The binder covered a surface of a KOW domain-containing protein from Alicyclobacillus that took in a helical face, the edges of neighbouring strands, a loop following them and a stretch near the amino terminus. It mixed nonpolar side chains with scattered charges.

Target sequence: MARHPDLPDIGSMVEVLRGRDKGLFGIVVGFDGNRFLLIADGDKRKAERPKKKNALHVRKLPYTASDVVEALKVDGKVTNARLRYAVRQFDEMRQGMTTVATEEGGARNG

Starting sequence of the 89-residue minibinder: SEEERLERLLEIGERIAERPPDAAELVFLFYLGQESPRAARIYIRGLERLREEFEAEGPASLAGAVDPRNLPSTLRDAEAQLAALRAAQ

The two are predicted to dock like this:
Amino acid sequence: MARHPDLPDIGSMVEVLRGRDKGLFGIVVGFDGNRFLLIADGDKRKAERPKKKNALHVRKLPYTASDVVEALKVDGKVTNARLRYAVRQFDEMRQGMTTVATEEGGARNG
Amino acid sequence: SEEERLERLLEIGERIAERPPDAAELVFLFYLGQESPRAARIYIRGLERLREEFEAEGPASLAGAVDPRNLPSTLRDAEAQLAALRAAQ
């Protein structure tokens, strides 16, 4: 029985851990073989030329950009504007959660 | 102090993981779970709450940030992270 590799699915957010793009958040838009992801953020790595990255050099995040998945399914492609928006939403969400946690952590004597 | 701040974050994480986390909460638990074996277990617990919710309610219960088809591999990744943190202690 064929089993899918343990790679993140299309639309998954990843963080690049090595190389020129270290620290970049990007979205999986495809695969190249069983070891490489095709990653785009709509800015530095555009949808038209996604960057091939070894799956071991990214951190899989538990976040899927649903609008990107839908665009790829329906249209067979995704715009750079949609990619940029998805990455910005993720980053704002992540930063917002850090702020909430800090404020709650400081309120012991209320 | 940094220690007091980290302990407060762990306490917040434990409360989050008492229930199925939403998308923002899960990302918080994920990053917290990079810090220590204790934090990694909190993240795993949050993922387990999501799995329980999916099993009880079906796909319609999804919060939208985690595809239920990715949940088994996400749990495997979390367990691997826990193992790596234990090995580094």
């Amino acid at each position: 029985m064929a089993r899918h590799p343990d790679l993140p699915d299309i639309g998954s957010m990843v963080e690049v851990l090595r190389g020129r793009d270290k620290g970049l958040f990007g979205i999986v838009v495809g695969f190249d073989g069983n070891r490489f992801l095709l990653i785009a953020d709509g800015d530095k790595r555009k949808a038209e030329r996604p960057k091939k990255k070894n799956a071991l050099h990214v951190r899989k995040l538990p976040y899927t950009a649903s609008d990107v998945v839908e665009a790829l399914k329906v249209d067979g492609k995704v715009t750079n504007a949609r990619l940029r928006y998805a990455v910005r939403q993720f980053d704002e969400m992540r930063q917002g959660m850090t702020t909430v946690a800090t404020e709650e952590g400081g309120a012991r004597n209320g | 102090s940094e220690e007091e701040r980290l302990e407060r974050l762990l306490e917040i994480g434990e409360r989050i993981a008492e229930r199925p986390p939403d998308a923002a909460e899960l990302v918080f638990l994920f990053y917290l779970g990079q810090e220590s074996p204790r934090a990694a277990r909190i993240y795993i617990r949050g993922l387990e709450r999501l799995r329980e919710e999916f099993e009880a309610e079906g796909p319609a219960s999804l919060a939208g940030a985690v595809d239920p088809r990715n949940l088994p591999s996400t749990l495997r990744d979390a367990e691997a992270q826990l193992a790596a943190l234990r090995a580094a202690q």

In the starting model, the binder's first two helices lay against the target's helical face, from Phe90 to Gly105. The second helix also reached target Glu15 and the segment from Arg59 to Pro62. A binder loop ran beside target Tyr63 and Thr64, and the fourth helix met target Asp6 and Lys60. All structures and binding effects described here were computed, and none was measured. Each variant was made from the working design, the best one so far, and compared with it.

## Variant 1: Y31G

Predicted binding by the Y31G variant trailed that of the working design by a wide margin. Tyr31, on the binder's second helix, had hydrogen-bonded to target Glu15 and packed against Leu61 and Arg94. With glycine there, the binder could not be placed reliably on the target. Glycine removed the whole side chain and tends to loosen helices, so either effect may have contributed.

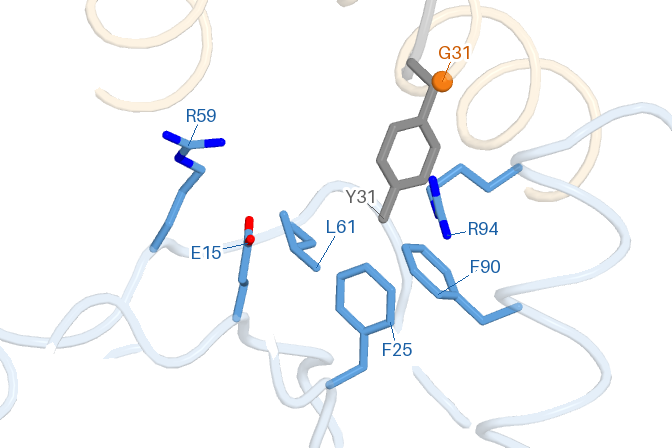
Y31G near target Glu15, Leu61 and Arg94, with the old side chain in gray, the new residue in orange and target residues in blue. Here and below, any dashes link polar atoms that lie close in one sampled model; the discussion ignores those that don't recur across predictions.

## Variant 2: D67G

For binding to the target, D67G was predicted to be neutral, and it was not kept. Binder Asp67, in the loop, had only grazed target Thr64, and glycine made no lasting contact. Binder Tyr31 lost its hydrogen bond to target Glu15 and its packing on Leu61 but picked up Met97. Binder Phe28 left target Ala101, while Ser73 gained contact with target Asp6. The even result suggested that Tyr31's hydrogen bond was dispensable.

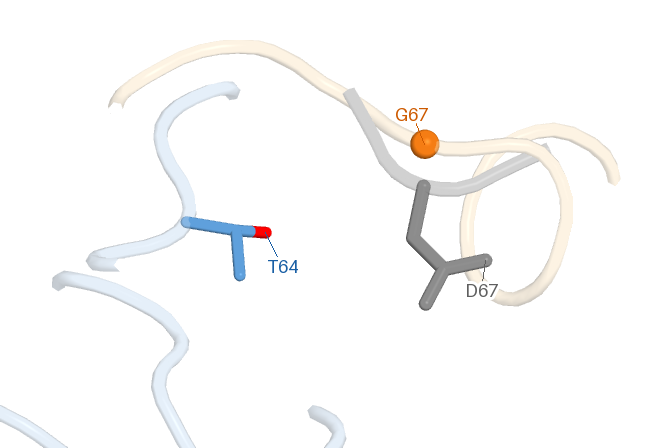
D67G beside target Thr64.

## Variant 3: V27E

The V27E variant was predicted to bind far less strongly. Val27, on the binder's second helix, had nestled against target Phe90, Met93 and Arg94, and the glutamate version had no dependable bound structure. Shielding a carboxylate from water in such a greasy site was probably too costly, even with an arginine nearby.

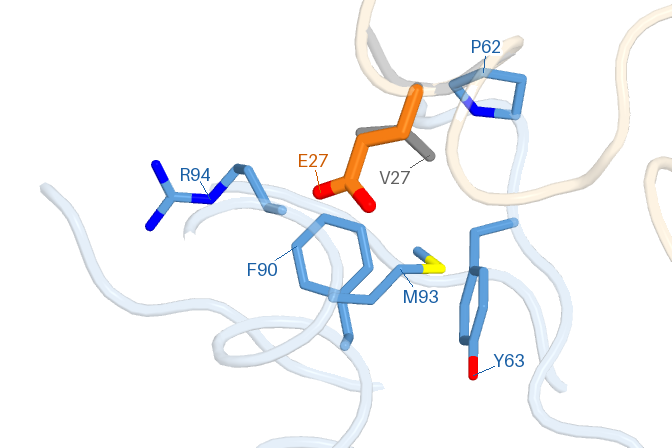
V27E laid onto the earlier pose, among target Pro62, Tyr63, Phe90, Met93 and Arg94.

## Variant 4: Y31N

Y31N left the design a much weaker binder in the prediction, again with no settled placement. Asparagine can form hydrogen bonds, but it is short and lacks the ring that binder Tyr31 had laid against target Leu61 and Arg94. Together with the glycine result, this suggested that the site needed bulk and reach.

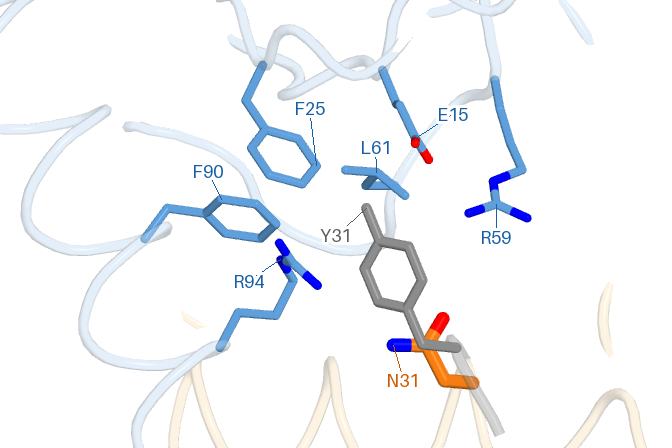
Y31N near target Glu15, Leu61 and Arg94.

## Variant 5: Y31D and R76S

The Y31D/R76S variant was expected to bind the target far worse, and its position on the target was uncertain. Aspartate replaced the binder's ring with a short acid that would face target Glu15. Serine, on the fourth helix, removed the charge that had paired with target Asp6. The earlier losses at position 31 made Y31D a sufficient explanation, leaving the cost of R76S unknown.

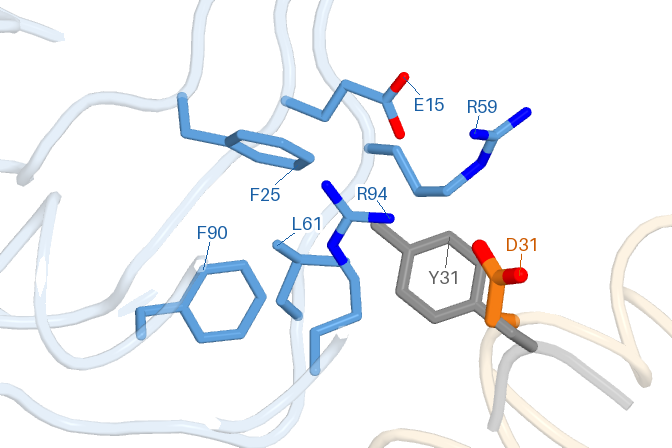
Y31D laid onto the earlier pose, near target Glu15, Leu61 and Arg94.

## Variant 6: E25V and A65F

In computed binding, the E25V/A65F variant underperformed the working design. Glu25, on the binder's second helix, had packed against target Met97, which the shorter valine hardly reached. In the binder's loop, Phe65 kept alanine's backbone hydrogen bond with target Thr64 but lost its packing on Tyr63. Binder Ile12 also left target Ala101. Both edited sites gave up packing, so neither could be singled out.

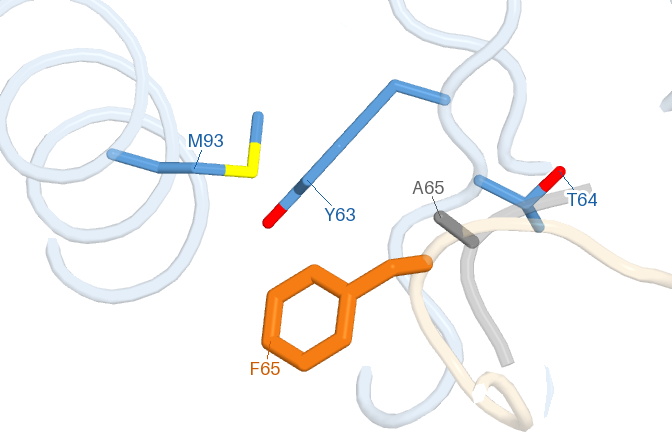
A65F near target Tyr63, Thr64 and Met93.

## Variant 7: D77N

Modelled binding by the D77N variant fell short of the working design's. Asp77, on the binder's fourth helix, had formed a salt bridge with target Lys60 while sitting close to the like-charged Asp6. Neutral asparagine removed that repulsion but only brushed Lys60. The salt bridge was apparently worth more than the relief.

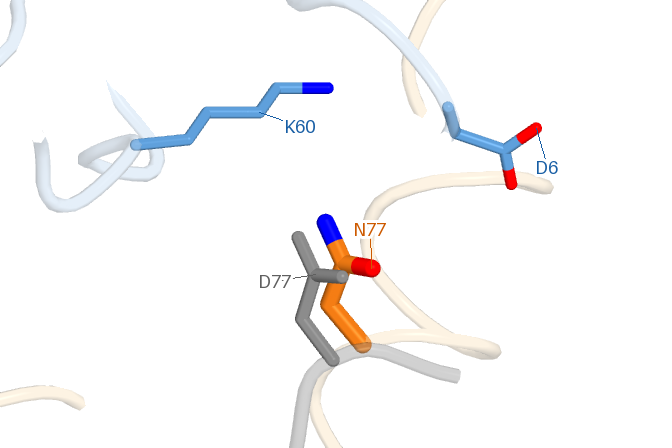
D77N near target Asp6 and Lys60.

## Variant 8: I16M and T74I

The pair I16M and T74I was computed to be neutral for binding, and neither edit was carried forward. On the binder's first helix, methionine lost Ile16's faint contact with target Met97. On the fourth, isoleucine packed against target Pro62, which Thr74 had scarcely reached. Binder Ile12 left target Ala101, and Tyr31 again lost Glu15 and Leu61. The gain and the losses may have cancelled.

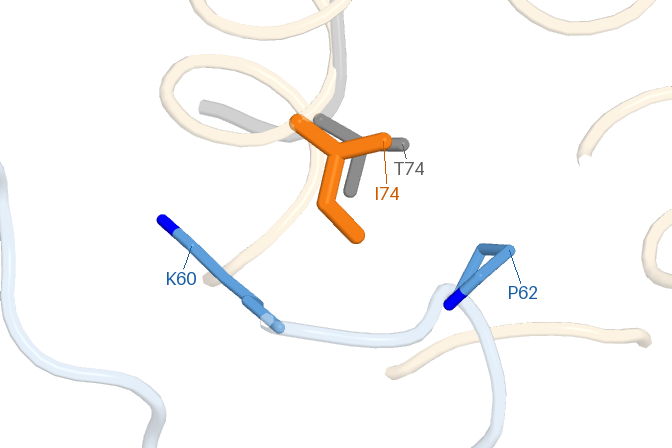
T74I near target Lys60 and Pro62.

## Variant 9: G64P

The G64P variant was predicted to bind more strongly and became the working design. Like the glycine before it, binder Pro64 only skimmed target Thr64 and Ser66. The new contact lay elsewhere, between binder Val27 and target Tyr63. Proline restricts the backbone, so it may have held the loop in a shape suited to binding, just ahead of Ala65.

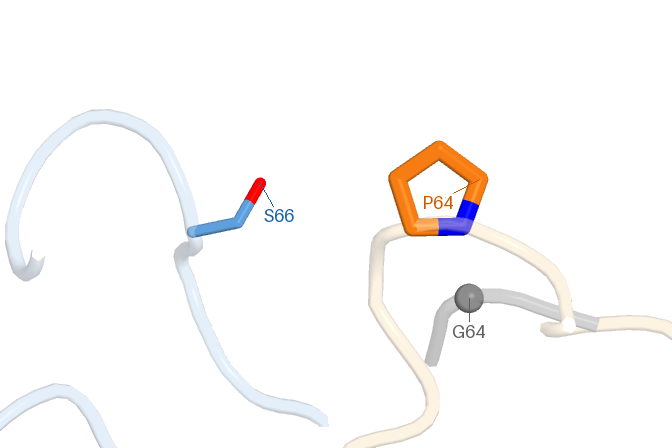
G64P near target Ser66.

## Variant 10: L62A

L62A left the design a far weaker binder by computation, although neither leucine nor alanine at this loop position made lasting contact with the target. Binder Val27 and Ala65 both came away from target Tyr63, and Ala65 lost its backbone hydrogen bond with Thr64. Leu62 probably supported the loop from within the binder, so trimming it disturbed the residues that did touch the target.

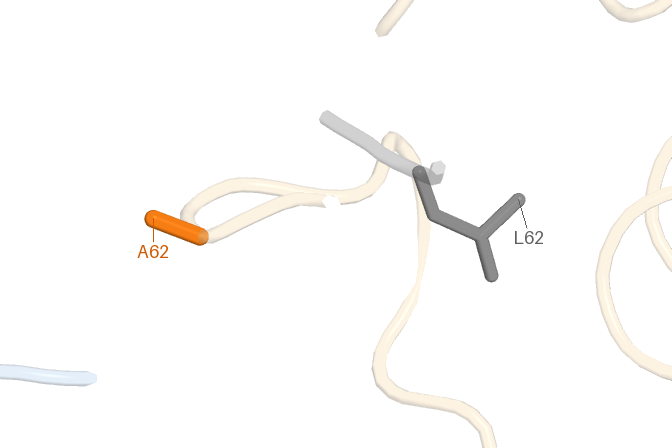
L62A, with the old binder laid onto the new pose and no target residue close enough to draw.

## Variant 11: A63V and A65L

The A63V/A65L variant was expected to bind the target much worse. Binder position 63 made no sustained contact before or after. Leu65 lost both of alanine's interactions, with target Tyr63 and the Thr64 backbone. On the binder's fourth helix, Ser73 lost its hydrogen bond to target Lys60, and Arg76 its salt bridge with Asp6. Extra bulk from either edit may have displaced the loop and the adjoining helix.

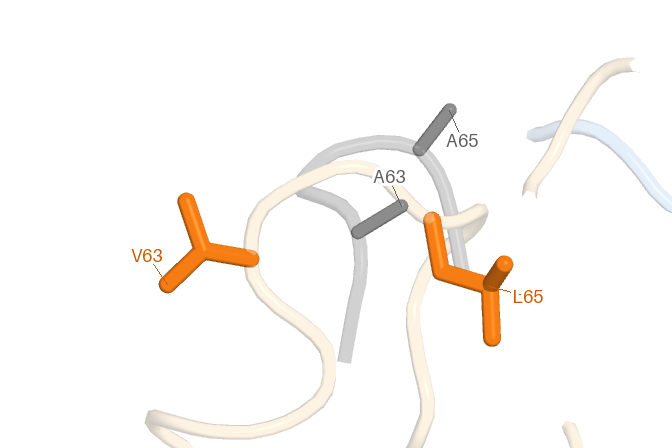
A65L and A63V, with the old binder laid onto the new pose and no target residue close enough to draw.

## Variant 12: R8H and S73P

The R8H/S73P variant's predicted binding greatly underperformed the working design, and the binder shifted on the target. On the first helix, Arg8 had only grazed target Glu104, whereas histidine packed against Gly105 and hydrogen-bonded to its backbone. Binder Ile12 also gained packing on Glu104. Pro73, however, lost serine's contact with target Asp6 and its hydrogen bond to Lys60. Proline has no hydroxyl and can distort a helix, making it the likelier cause, though it was not tested alone.

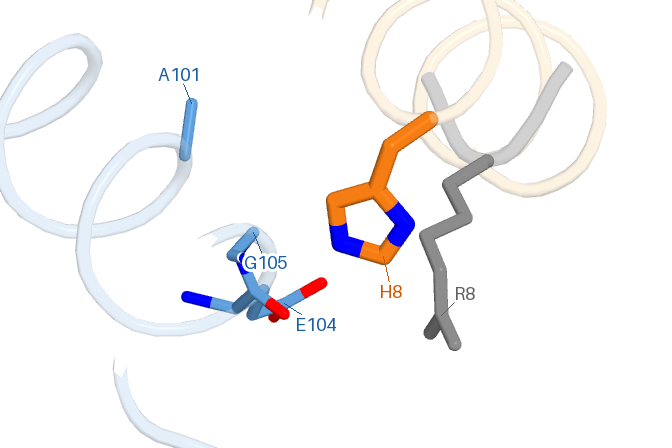
R8H near target Ala101, Glu104 and Gly105.

## Variant 13: A23F and Y43W

Computed binding by the A23F/Y43W variant lagged far behind that of the working design, and no credible complex emerged. Ala23, on the binder's second helix, had packed against target Tyr63, and Tyr43, on the third, against Pro62. Both edits added bulk beside the same target loop, and either could have crowded it.

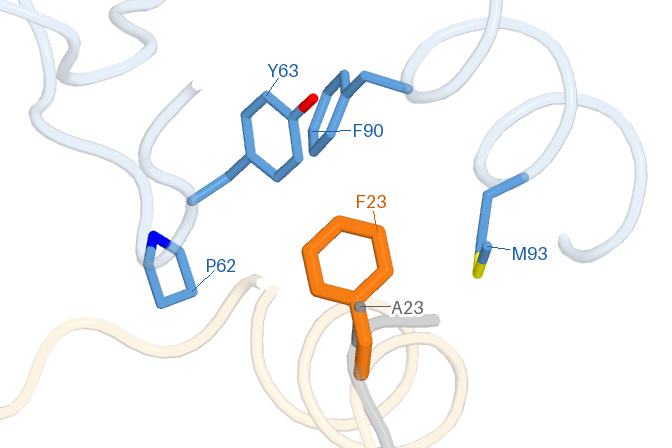
A23F near target Pro62, Tyr63, Phe90 and Met93.

## Variant 14: F28P and D77R

For binding to the target, F28P with D77R was predicted to be severely detrimental, and the binder found no reliable position. Proline removed the ring that had rested on target Met97 and probably disrupted the binder's second helix. Binder Asp77 only lightly touched target Lys60 in this working design, but arginine would bring a like charge toward that lysine. The two effects could not be separated.

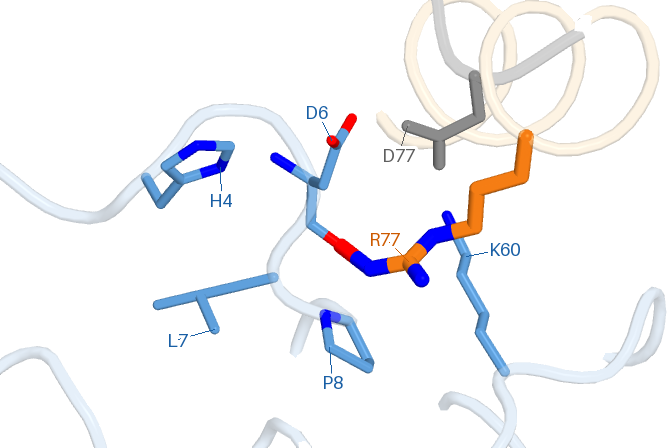
D77R near target His4, Asp6, Leu7, Pro8 and Lys60.

## Variant 15: Y43F and E53R

The Y43F/E53R variant was expected to bind more strongly, and both edits joined G64P in the working design. Phe43 kept tyrosine's packing on target Pro62 while shedding the hydroxyl, which may have suited that nonpolar contact. Position 53, also on the binder's third helix, had no steady contact as either glutamate or arginine. Farther away, binder Arg15 regained its salt bridge with target Glu104. The contacts did not show which edit was responsible.

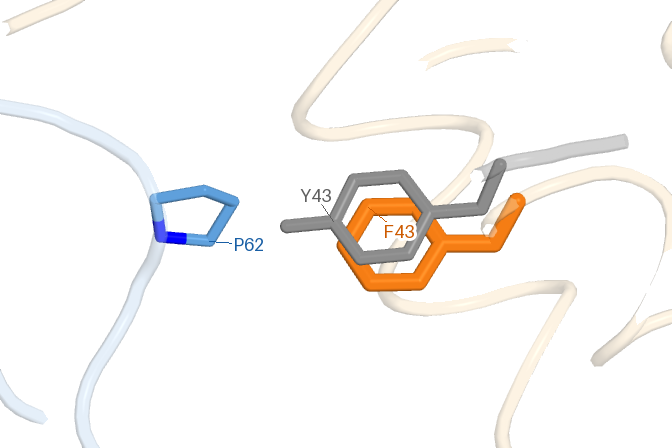
Y43F beside target Pro62.

## Variant 16: F43Y and A65L

F43Y and A65L left the design a much weaker binder in the model. The restored Tyr43 hardly reached target Pro62, and Leu65 again lost contact with target Tyr63 and Thr64. Binder Ala23 also left Tyr63, and Arg15 lost its salt bridge. Binder Glu25 gained packing on target Met97, and Asp67 moved away from the like-charged target Asp9, evidently without compensating. Since earlier working designs had tolerated Tyr43, suspicion fell mainly on Leu65.

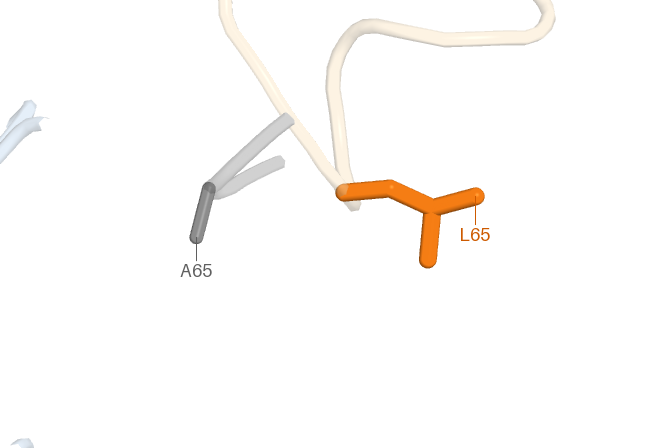
A65L, with the old binder laid onto the new pose and no target residue close enough to draw.

## Variant 17: I16V and V66F

The I16V/V66F variant was predicted to bind the target worse. Valine lost binder Ile16's marginal contact with target Met97. In the binder's loop, Phe66 reached target Pro62, whereas Val66 had made no stable contact, and Asp67 moved away from target Asp9. However, binder Ala23 and Ala65 both lost their packing on target Tyr63. The new ring may have gained its contact at their expense, although its effect was not isolated.

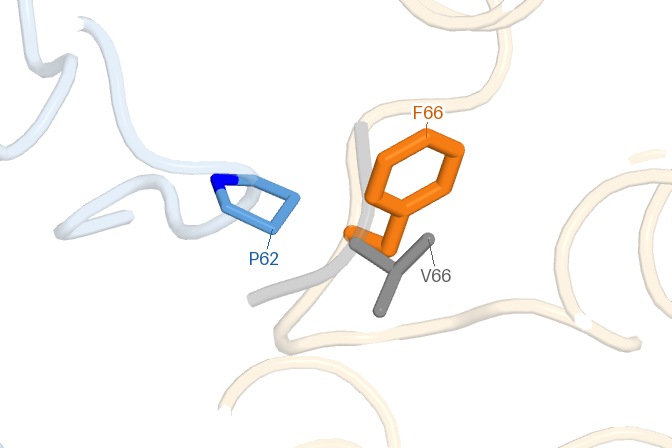
V66F beside target Pro62.

## The final design and its interface

The best design overall was variant 15, carrying Y43F, E53R and G64P. Its predicted binding was far better than that of the starting design, and its interface was modelled with confidence.

Final sequence: SEEERLERLLEIGERIAERPPDAAELVFLFYLGQESPRAARIFIRGLERLRERFEAEGPASLAPAVDPRNLPSTLRDAEAQLAALRAAQ

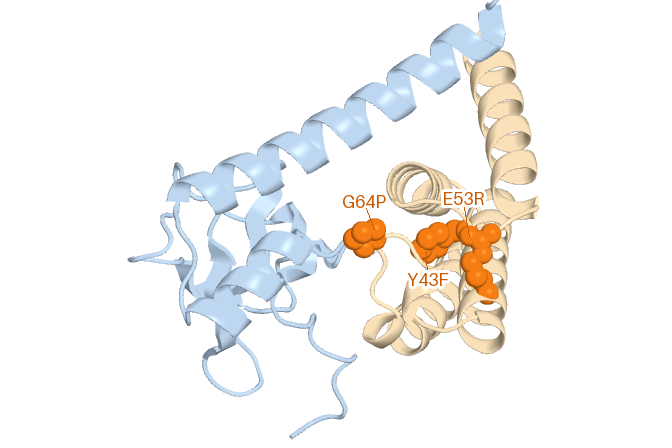
The final complex, with the target in pale blue, the binder in pale orange and the side chains that differ from the start as orange spheres.

The predictions favored a largely nonpolar second helix as the centre of the interface. Binder Val27 supplied a compact hydrophobic side chain for target Tyr63, Phe90, Met93 and Arg94, and Tyr31 supplied a large ring whose hydrogen bond appeared optional. Binder Phe28 covered target Met97, while Leu26, Phe30 and Phe43 gathered around target Pro62.

Beside target Tyr63 and Thr64, the predictions favored a small, well-supported binder loop, with leucine at 62, proline at 64 and alanine at 65. At the edges, binder Asp77 paired with target Lys60, the one salt bridge supported by an edit made alone. Binder Ser73 also hydrogen-bonded to that lysine, and Arg15, Arg69 and Arg76 met target Glu104, Asp9 and Asp6, respectively.

The models argued against an acid at binder position 27, short side chains at 31, trimming Leu62 and removing the negative charge at 77. With less certainty, because those edits came in pairs, they also disfavored helical prolines at 28 and 73 and added bulk around the target's Pro62 and Tyr63, particularly at binder position 65.